# Binding a helix and a strand edge on an EthD domain-containing protein

The chosen site on this EthD domain-containing protein poses two chemical problems at once. A strand offers backbone groups that need precisely aligned hydrogen-bond partners, while the neighbouring helices mix hydrophobic side chains with acidic ones that are costly to remove from water. The binder addressing them is a nanobody. All structures and binding effects described here are computational predictions, and none comes from experimental measurement.

Target sequence: MAHATLIVTCSGGTYFDRDHYVDVHLPLALACWQRHGLESASAYFPRDADATDVSVGIYRFRDEDALHAALASAETEAVMADVPRFTDATVSRIVGTPL

Starting nanobody: QVQLQESGGGLVQAGGSLTLSCAVSGLPNFIQVVGWFRQAPGKEREFVAAINTNSGSTYYTDSVKGRFTISRDNAKNTVFLQMNSLKPEDTAVYYCAADLVDRGGRITEEKYYIYWGQGTQVTVSS

Folding the sequences together gives this model.
């Protein structure tokens, strides 16, 4: 089965706490979803001050079934409840498959 | 945990109208897609309509285009399916479904929806 990546883009909003995202949110996601096949979580932030997107999160899963199980799990509530602590941006989620 | 509650089903004569509602609770702010599926007796469940809750983009199966309208009220975390010009072949159990991921054209595939309601019966009499 091919790896599956959850790609989470945040855009707009009035605040984004990068330190919380990297130091708190990503470790929380790993702790919650590793049992559901999450293998790594990383963040990218725009270098250009006028970029529309304010962050991109990359959550790499063993396969798409694992990603589906993670999102459907009870642990997802804790991951999503943390989001307002670092941002009010619009969140968009897609699934990608690396080549 | 995300929960979906359908309401608004019932018995209606052909040519009539019904509005179905799907109330989303638990994690409503993070739902990316809400869709409606239906299952008639003896048939497989089929896609009816869906809406991306961020963009408002809508999708319909061909047999309901022009008759059904999907819409949202994000303040109340509720998605509506307005069904006009109902036909006996629209008789089915209608299910609300939701997902945290925008799947683009695969929005019609039920296997990608992770949350499901209990269903509401719509019966259209001749």
């Amino acid at each position: 089965m091919a790896h599956a990546t959850l790609i989470v883009t945040c855009s707009g909003g009035t605040y984004f706490d990068r330190d919380h995202y990297v130091d708190v949110h990503l470790p929380l996601a790993l702790a919650c979803w590793q049992r559901h096949g999450l293998e790594s979580a990383s963040a990218y932030f725009p270098r250009d001050a006028d970029a529309t997107d304010v962050s991109v999160g990359i959550y790499r899963f063993r396969d798409e079934d694992a990603l589906h199980a993670a999102l459907a799990s009870a642990e997802t509530e804790a991951v999503m409840a943390d989001v307002p602590r670092f941002t009010d941006a619009t969140v968009s989620r897609i699934v990608g498959t690396p080549l | 945990q995300v929960q979906l509650q359908e309401s608004g089903g019932g018995l209606v004569q052909a040519g009539g109208s019904l509005t179905l509602s799907c109330a989303v609770s638990g994690l409503p702010n993070f739902i990316q897609v809400v869709g409606w599926f239906r299952q008639a007796p003896g048939k497989e469940r089929e896609f009816v309509a869906a809406i991306n809750t961020n963009s408002g983009s809508t999708y319909y199966t061909d047999s309901v285009k022009g008759r059904f309208t999907i819409s949202r009220d994000n303040a109340k975390n509720t998605v509506f399916l307005q069904m006009n010009s109902l036909k006996p072949e629209d008789t089915a159990v209608y299910y609300c479904a939701a997902d945290l991921v925008d799947r683009g054209g695969r929005i019609t595939e039920e296997k990608y929806y992770i949350y499901w309601g209990q269903g509401t019966q719509v019966t259209v009499s001749s």

Numbering runs sequentially along each chain and follows no antibody scheme. Initially, the nanobody's CDR1 loop spans target E77, M80 and the strand around R93, CDR2 reaches target V91, and CDR3 lies against both the strand and the helix bearing target L71. Each mutant is made from the template, the best design so far, and compared with it.

## F30L, V101T and Y112A

Binder F30 rests against target M80, V83 and R93, V101 lies along target R93 to V95, and Y112 grazes target E64 and H68. With F30L, V101T and Y112A under evaluation, the resulting nanobody is predicted to be a far looser binder than the template. No reliable binding geometry emerges. All three replacements remove nonpolar surface, a plausible cost that cannot be assigned to any one.

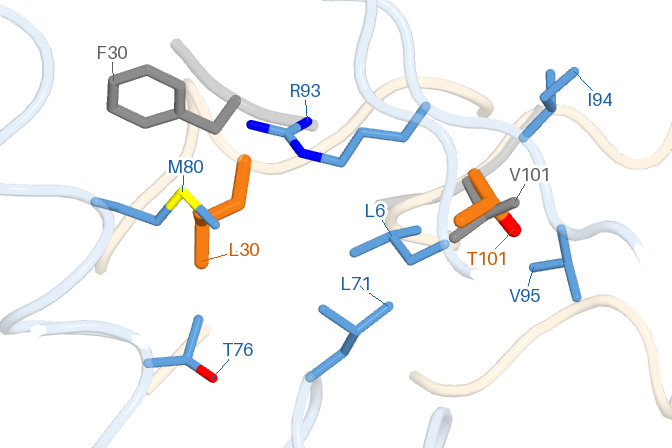
F30L and V101T near target L71, M80 and R93 to V95, with old side chains gray, new ones orange and target residues blue. In every panel, a dashed line is a polar contact in that particular model; the text counts only contacts that most of the models share.

## L100P, D102E and R103K

In CDR3, L100 touches target L71, both L100 and D102 hydrogen-bond through their backbones to target R93, and R103 forms a salt bridge with target E64. The mutant's predicted binding roughly parallels that of the template, which is retained. P100 and E102 preserve the backbone bonds, and E102 adds a hydrogen bond to target S92, but K103 loses the salt bridge. Gains and losses may cancel.

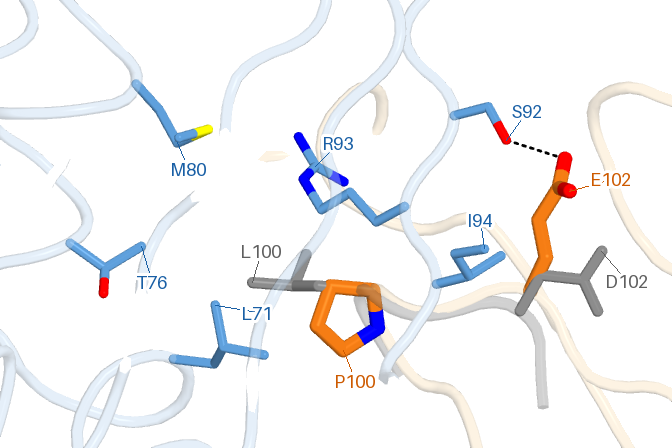
L100P and D102E beside target L71, S92 and R93.

## V101T, I114T and Y115G

Binder V101 lies on the target strand, I114 covers target H68, L71 and A72, and Y115 hydrogen-bonds to the backbone of that L71. As a variant of the template, this mutant is a much weaker predicted binder. It cannot be placed with confidence, perhaps because smaller side chains leave CDR3 too little surface to seat against the helix.

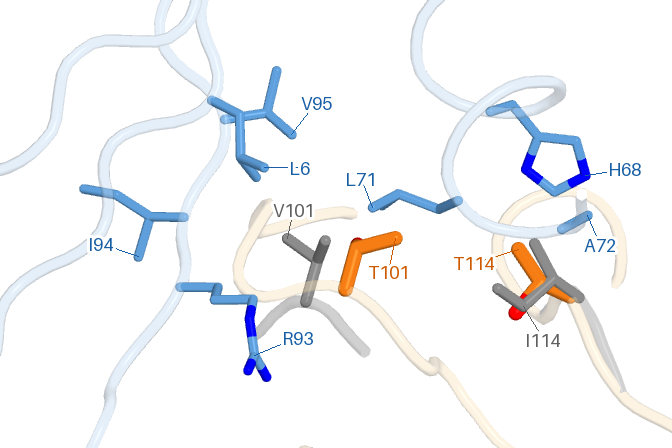
V101T and I114T laid onto the template's pose, near target H68, L71, A72 and V95.

## L27T, F30R and L100E

Binder L27 contacts target E77 and M80, F30 also meets M80, and L100 leans on target L71. Together, L27T, F30R and L100E make predicted binding far weaker. No dependable complex results; a likely difficulty is the cost of burying charges where hydrophobic side chains meet in the template.

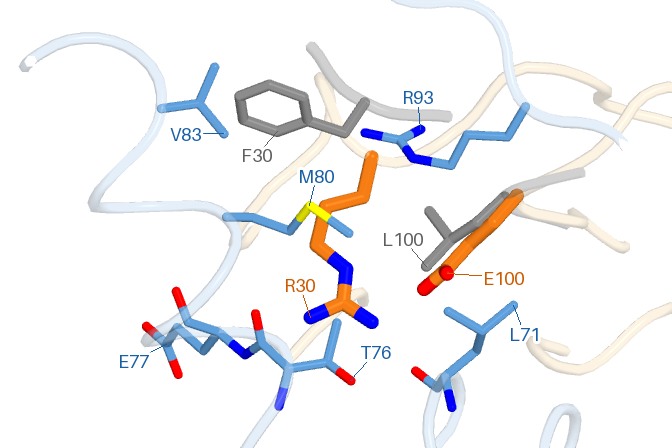
F30R and L100E superimposed on the template's pose, with target L71, M80 and R93.

## L27Y, Y113N and Y115W

Binder L27 sits against target E77 and M80, Y113 brushes target H68, and Y115 bonds to the backbone of target L71. When L27Y, Y113N and Y115W are evaluated, the result is a far looser predicted binder than the template. Its placement is uncertain. Tryptophan lacks the hydroxyl of Y115, but that loss is not isolated here.

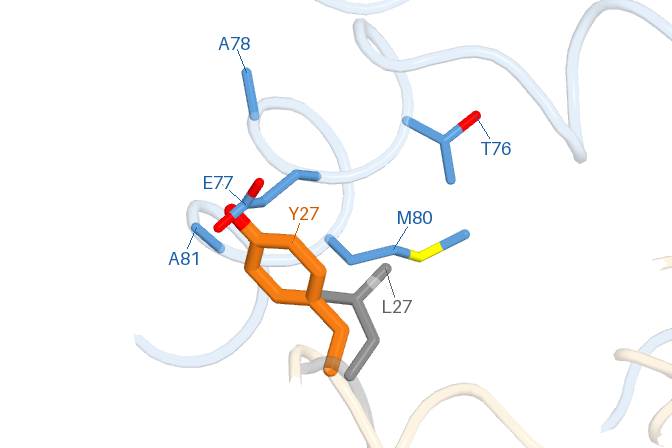
L27Y overlaid on the template's pose beside target E77, M80 and A81.

## L27Y, Q32M and V101T

Binder Q32 hydrogen-bonds to the backbone of target V91 and R93, while L27 meets target E77 and M80, and V101 covers target R93 to V95. In predicted binding, the mutant outperforms the template and takes its place.

Y27 extends to target A81, M32 lies against target S92 without glutamine's hydrogen bonds, and T101 keeps target R93 and V95 but loses I94. The broader ring, or methionine's lower cost of leaving water, may outweigh these losses, although the contacts alone do not explain the gain.

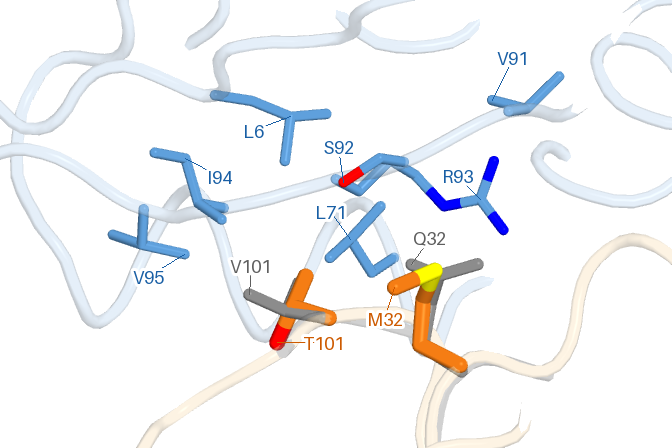
V101T and Q32M along target V91 to V95.

## Y27F, N29D and R103Y

In the new template, Y27 covers target E77, M80 and A81, N29 has no lasting partner, and R103 pairs with target E64 while touching V95. As a variant of this template, the mutant is expected to be a much weaker binder. Its contacts are unresolved, but removing a cation and adding an anion plausibly suits these acidic helices poorly.

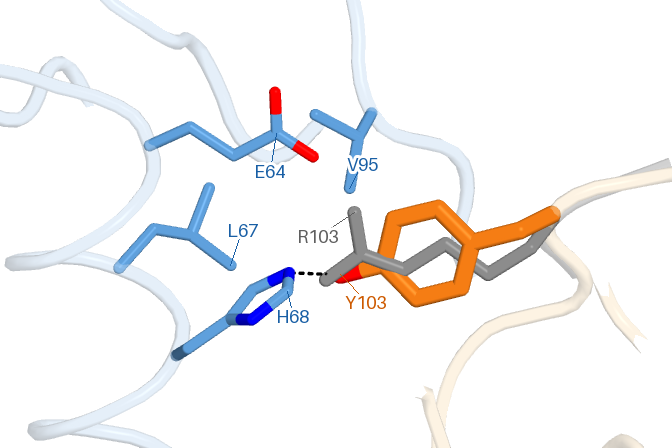
R103Y near target E64, L67, H68 and V95.

## F30L, Y112W and I114N

Binder F30 contacts target M80 and V83, Y112 skims target E64 and H68, and I114 rests on target L71 and A72. The three replacements make computed binding far weaker. L30 keeps its neighbours and adds target V91, and W112 settles against E64 and H68, but N114 hardly reaches the helix. Lost hydrophobic cover at binder position 114 is the likeliest explanation.

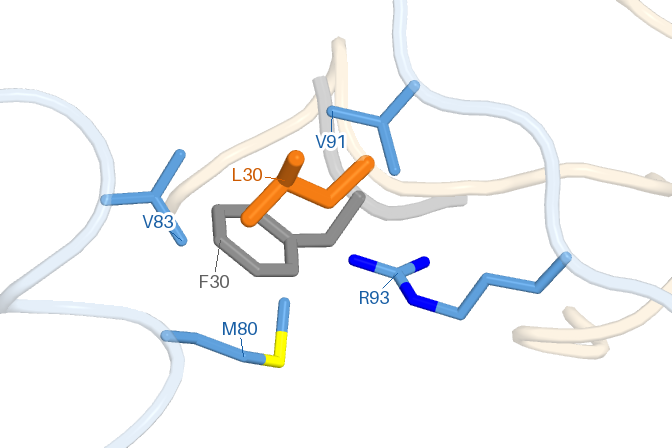
F30L among target M80, V83, V91 and R93.

## N54D, D102N and Y112K

Binder N54 and D102 hydrogen-bond to the target backbone at V91 and R93 respectively, and Y112 lightly touches target E64 and H68. Evaluating N54D, D102N and Y112K gives a binder predicted to be far looser than the template. No trustworthy arrangement is found. Aspartate cannot donate a side-chain hydrogen bond as N54 can, though the simultaneous charge changes obscure the cause.

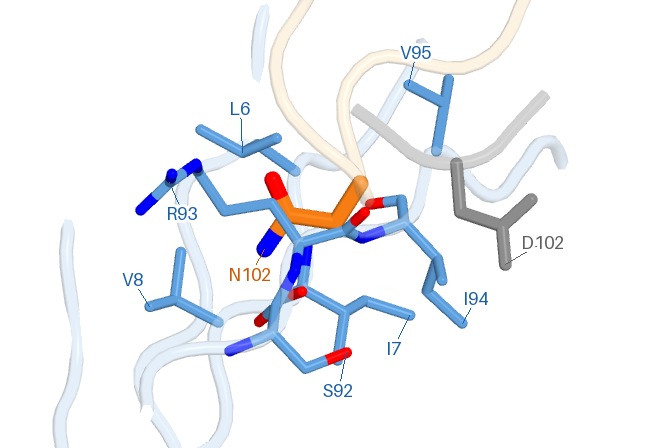
D102N laid onto the template's pose, near target L6 and S92 to V95.

## Y27Q, N54S and Y112L

Binder Y27 lies over target E77, M80 and A81, N54 bonds to target V91, and Y112 grazes target E64 and H68. The mutant's modelled binding underperforms the template's. Q27 and L112 make only glancing contact, S54 has no stable partner, and binder F30 loses target V83. Looser contact by both CDR1 and CDR2 probably contributes.

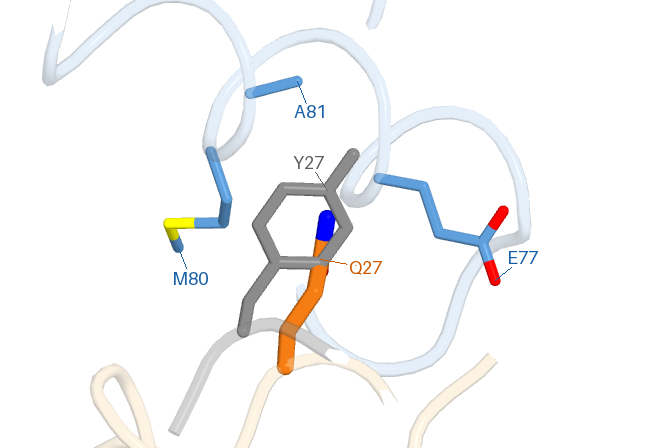
Y27Q beside target E77, M80 and A81.

## Y27L, M32E and I114E

Binder Y27 contacts the helix around target M80, M32 touches target S92, and I114 covers target L71 and A72. As a variant of the template, this combination is a far weaker predicted binder. It has no well-defined position, possibly because the new carboxylates approach an acidic site, one of them at a nonpolar patch.

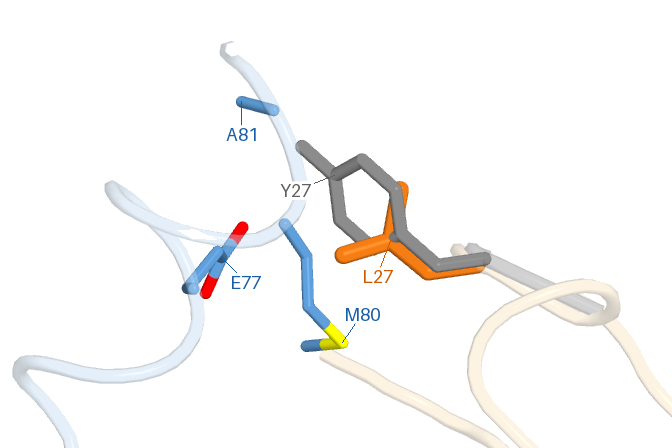
Y27L placed on the template's pose, with target E77, M80 and A81.

## R106K, I114H and Y115L

Binder R106 forms a salt bridge with target E64, I114 sits on target L71 and A72, and Y115 now only brushes target L71 and M80. Replacing all three makes expected binding much weaker. The new contacts cannot be read reliably. Lysine keeps the charge but has less reach, and histidine may fit isoleucine's patch poorly.

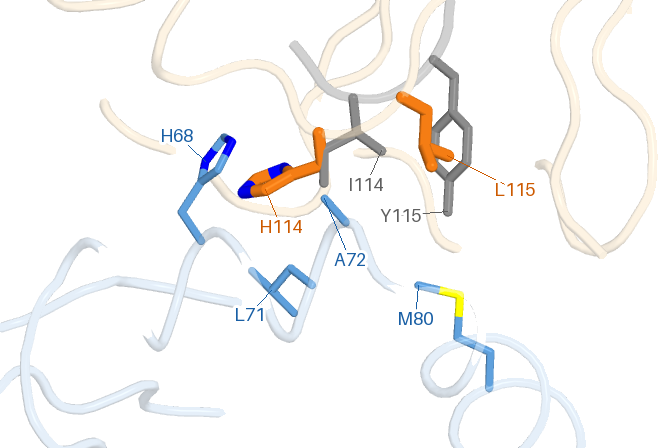
I114H and Y115L near target H68, L71, A72 and M80.

## Y27L, D102Y and R103Y

Binder Y27 rests near target M80, D102 pairs backbone to backbone with target R93, and R103 engages target E64 and V95. With Y27L, D102Y and R103Y under evaluation, the prediction is a far looser binder than the template. No convincing complex forms. Adjacent rings may disturb the strand pairing, and tyrosine cannot supply the salt bridge.

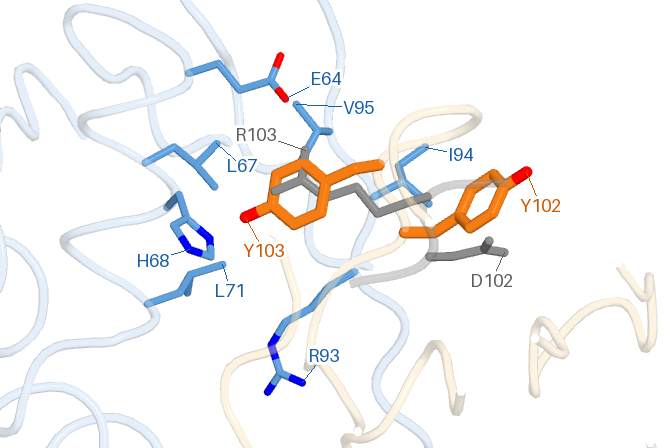
R103Y and D102Y with target E64, H68 and R93 to V95.

## Y27L, F30W and R103W

Binder Y27 and F30 share target M80, while R103 meets target E64 and V95. This mutant's predicted binding underperforms the template's by a wide margin. L27 just reaches target A81, W30 covers target E77 and M80, and W103 spreads over target E64, L67, H68 and V95. However, the salt bridge from position 103 and the backbone bond from binder D102 to target R93 disappear, suggesting that added packing cannot repay them.

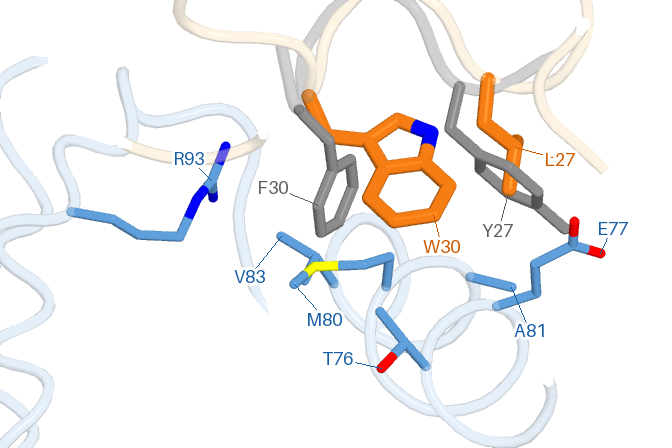
F30W and Y27L near target E77, M80, A81 and R93.

## I31V, R103F and Y112L

Binder I31 has no persistent target contact, R103 pairs with target E64, and Y112 skims target E64 and H68. As a variant of the template, the mutant is a weaker predicted binder. V31 grazes target R93, F103 packs as W103 does, and L112 engages target H68, but binder N54 and D102 lose their bonds to the strand. Again a ring at position 103 accompanies lost strand pairing, perhaps by displacing the loop.

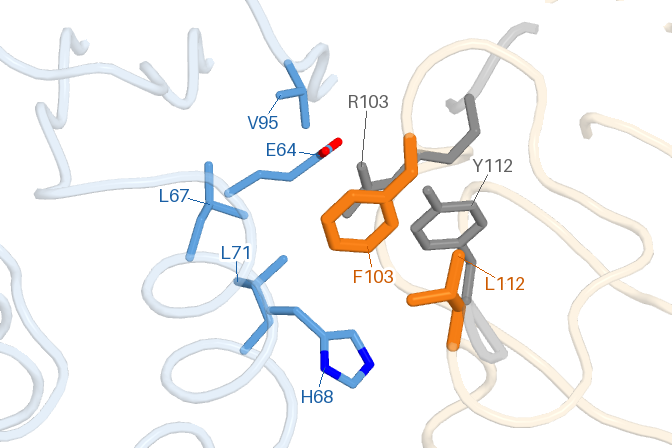
R103F and Y112L beside target E64, L67, H68 and V95.

## Y27L, F30W and T101V

Binder Y27 covers target E77, M80 and A81, F30 touches target M80 and V83, and T101 meets target R93 and V95. Y27L, F30W and T101V make predicted binding stronger, and this mutant becomes the template.

L27 has no stable contact, but W30 takes over target E77 and M80. V101 reaches target L6, L71 and I94 as well as R93 and V95. Binder D102 adds a backbone bond to target V95 and Y112 bonds to target D65, although N54 loses its bond to target V91. Valine's methyl, in place of threonine's hydroxyl, plausibly suits the nonpolar junction of helix and strand. Since Y27L and F30W fare poorly alongside R103W, the accompanying CDR3 residues appear decisive.

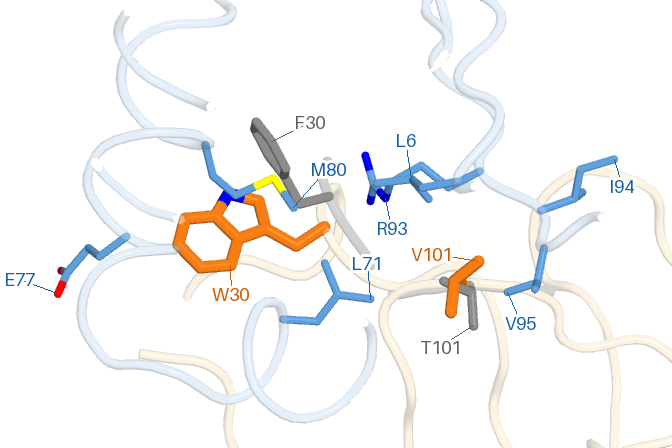
T101V and F30W among target L6, L71, E77, M80 and R93 to V95.

## N54D, Y112H and I114M

Binder N54 now grazes target T90 to S92, Y112 lies on target E64 and H68 while bonding to D65, and I114 covers target L71 and A72. On evaluation, the mutant is predicted to be a far looser binder than the template. Its geometry remains unsettled. Histidine may fall short of D65, and flexible methionine may not reproduce isoleucine's branched shape.

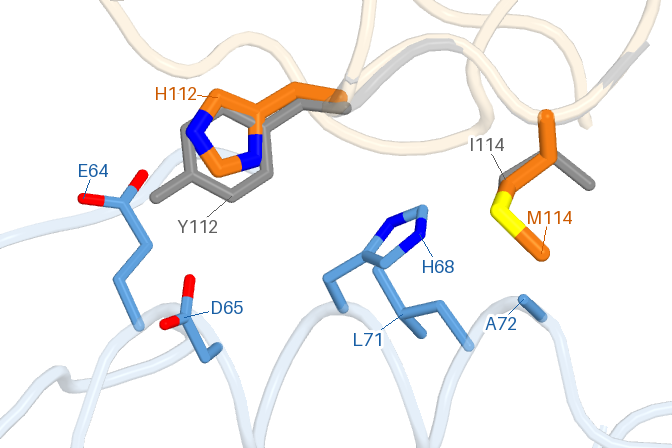
I114M and Y112H laid onto the template's pose, near target D65, H68, L71 and A72.

## M32L, R106K and Y112Q

Binder M32 lies along target S92 and R93, R106 pairs with target E64, and Y112 contacts target E64, D65 and H68. The mutant's computed binding greatly underperforms the template's. Without a credible complex the cause stays open, but even the conservative replacements alter shape and reach.

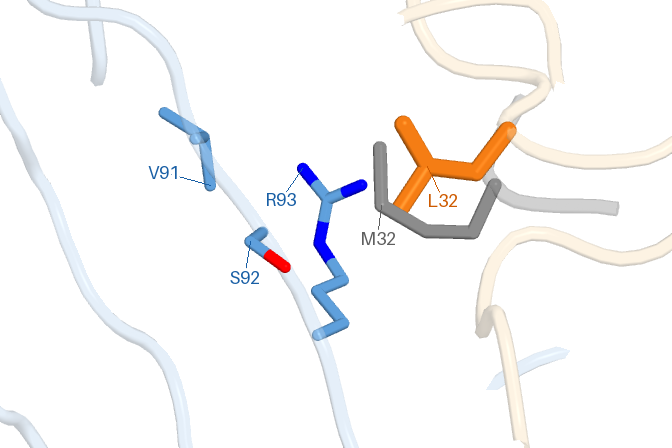
M32L beside target V91, S92 and R93.

## D102T, K111R and Y112H

Binder D102 pairs with the backbone of target R93 and V95, while K111 and Y112 both engage target D65 and H68. As a variant of the template, this mutant is a far weaker predicted binder. T102 keeps only the R93 bond, R111 loses the salt bridge to D65, and H112 scarcely meets the helix. Binder M32 also loses its packing on the strand and V101 loses target L6, suggesting that the disturbance spreads across the interface.

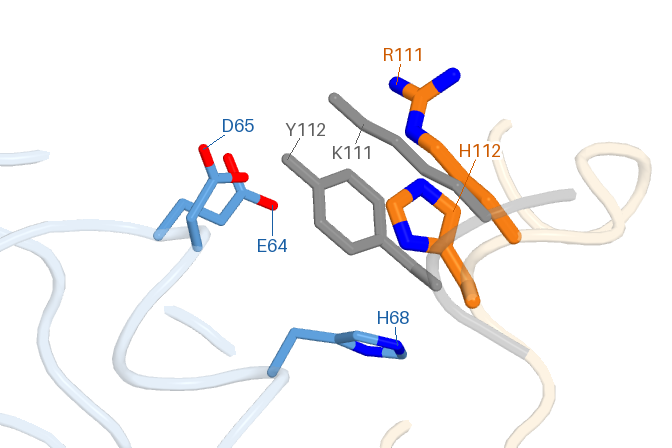
Y112H and K111R near target E64, D65 and H68.

## The resulting design and what the site favors

The best design is the mutant made by Y27L, F30W and T101V. Because positions 27 and 101 revert, it differs from the start only by F30W and Q32M. It is predicted to bind far better than the starting nanobody, with moderate confidence in the modelled interface.

Final sequence: QVQLQESGGGLVQAGGSLTLSCAVSGLPNWIMVVGWFRQAPGKEREFVAAINTNSGSTYYTDSVKGRFTISRDNAKNTVFLQMNSLKPEDTAVYYCAADLVDRGGRITEEKYYIYWGQGTQVTVSS

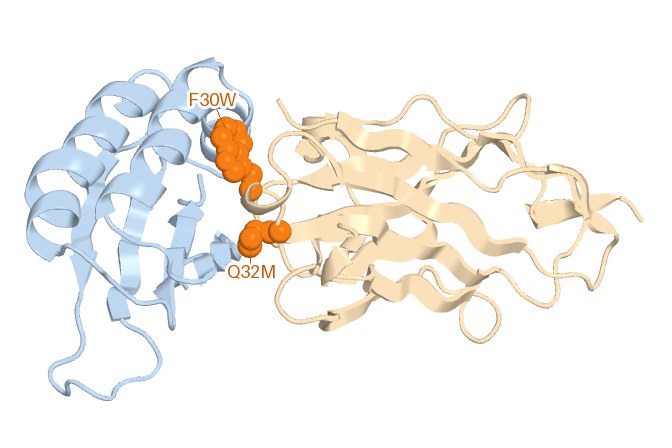
The whole final complex, with the target pale blue, the binder pale orange and side chains that differ from the start as orange spheres.

The predictions favor a binder that pairs with the strand and covers the adjoining nonpolar surface. The backbones of binder residues 30, 100 and 102 bond to target R93, with 102 also reaching V95. Around them, the preferred side chains are a large aromatic at 30 over target M80, methionine at 32 along target S92 and R93, and compact hydrophobic residues at 100, 101 and 114 around target L71. Acidic target E64 and D65 are best met by binder R103, R106 and K111, with tyrosine at 112 supplying both packing and a hydrogen bond.

The predictions disfavor aromatics at binder position 103, new charges against the hydrophobic patches, and replacement of Y112 or I114. Because every mutant combines several replacements, these preferences remain inferences. Together they favor adding nonpolar contact only where the backbone pairing and salt bridges survive.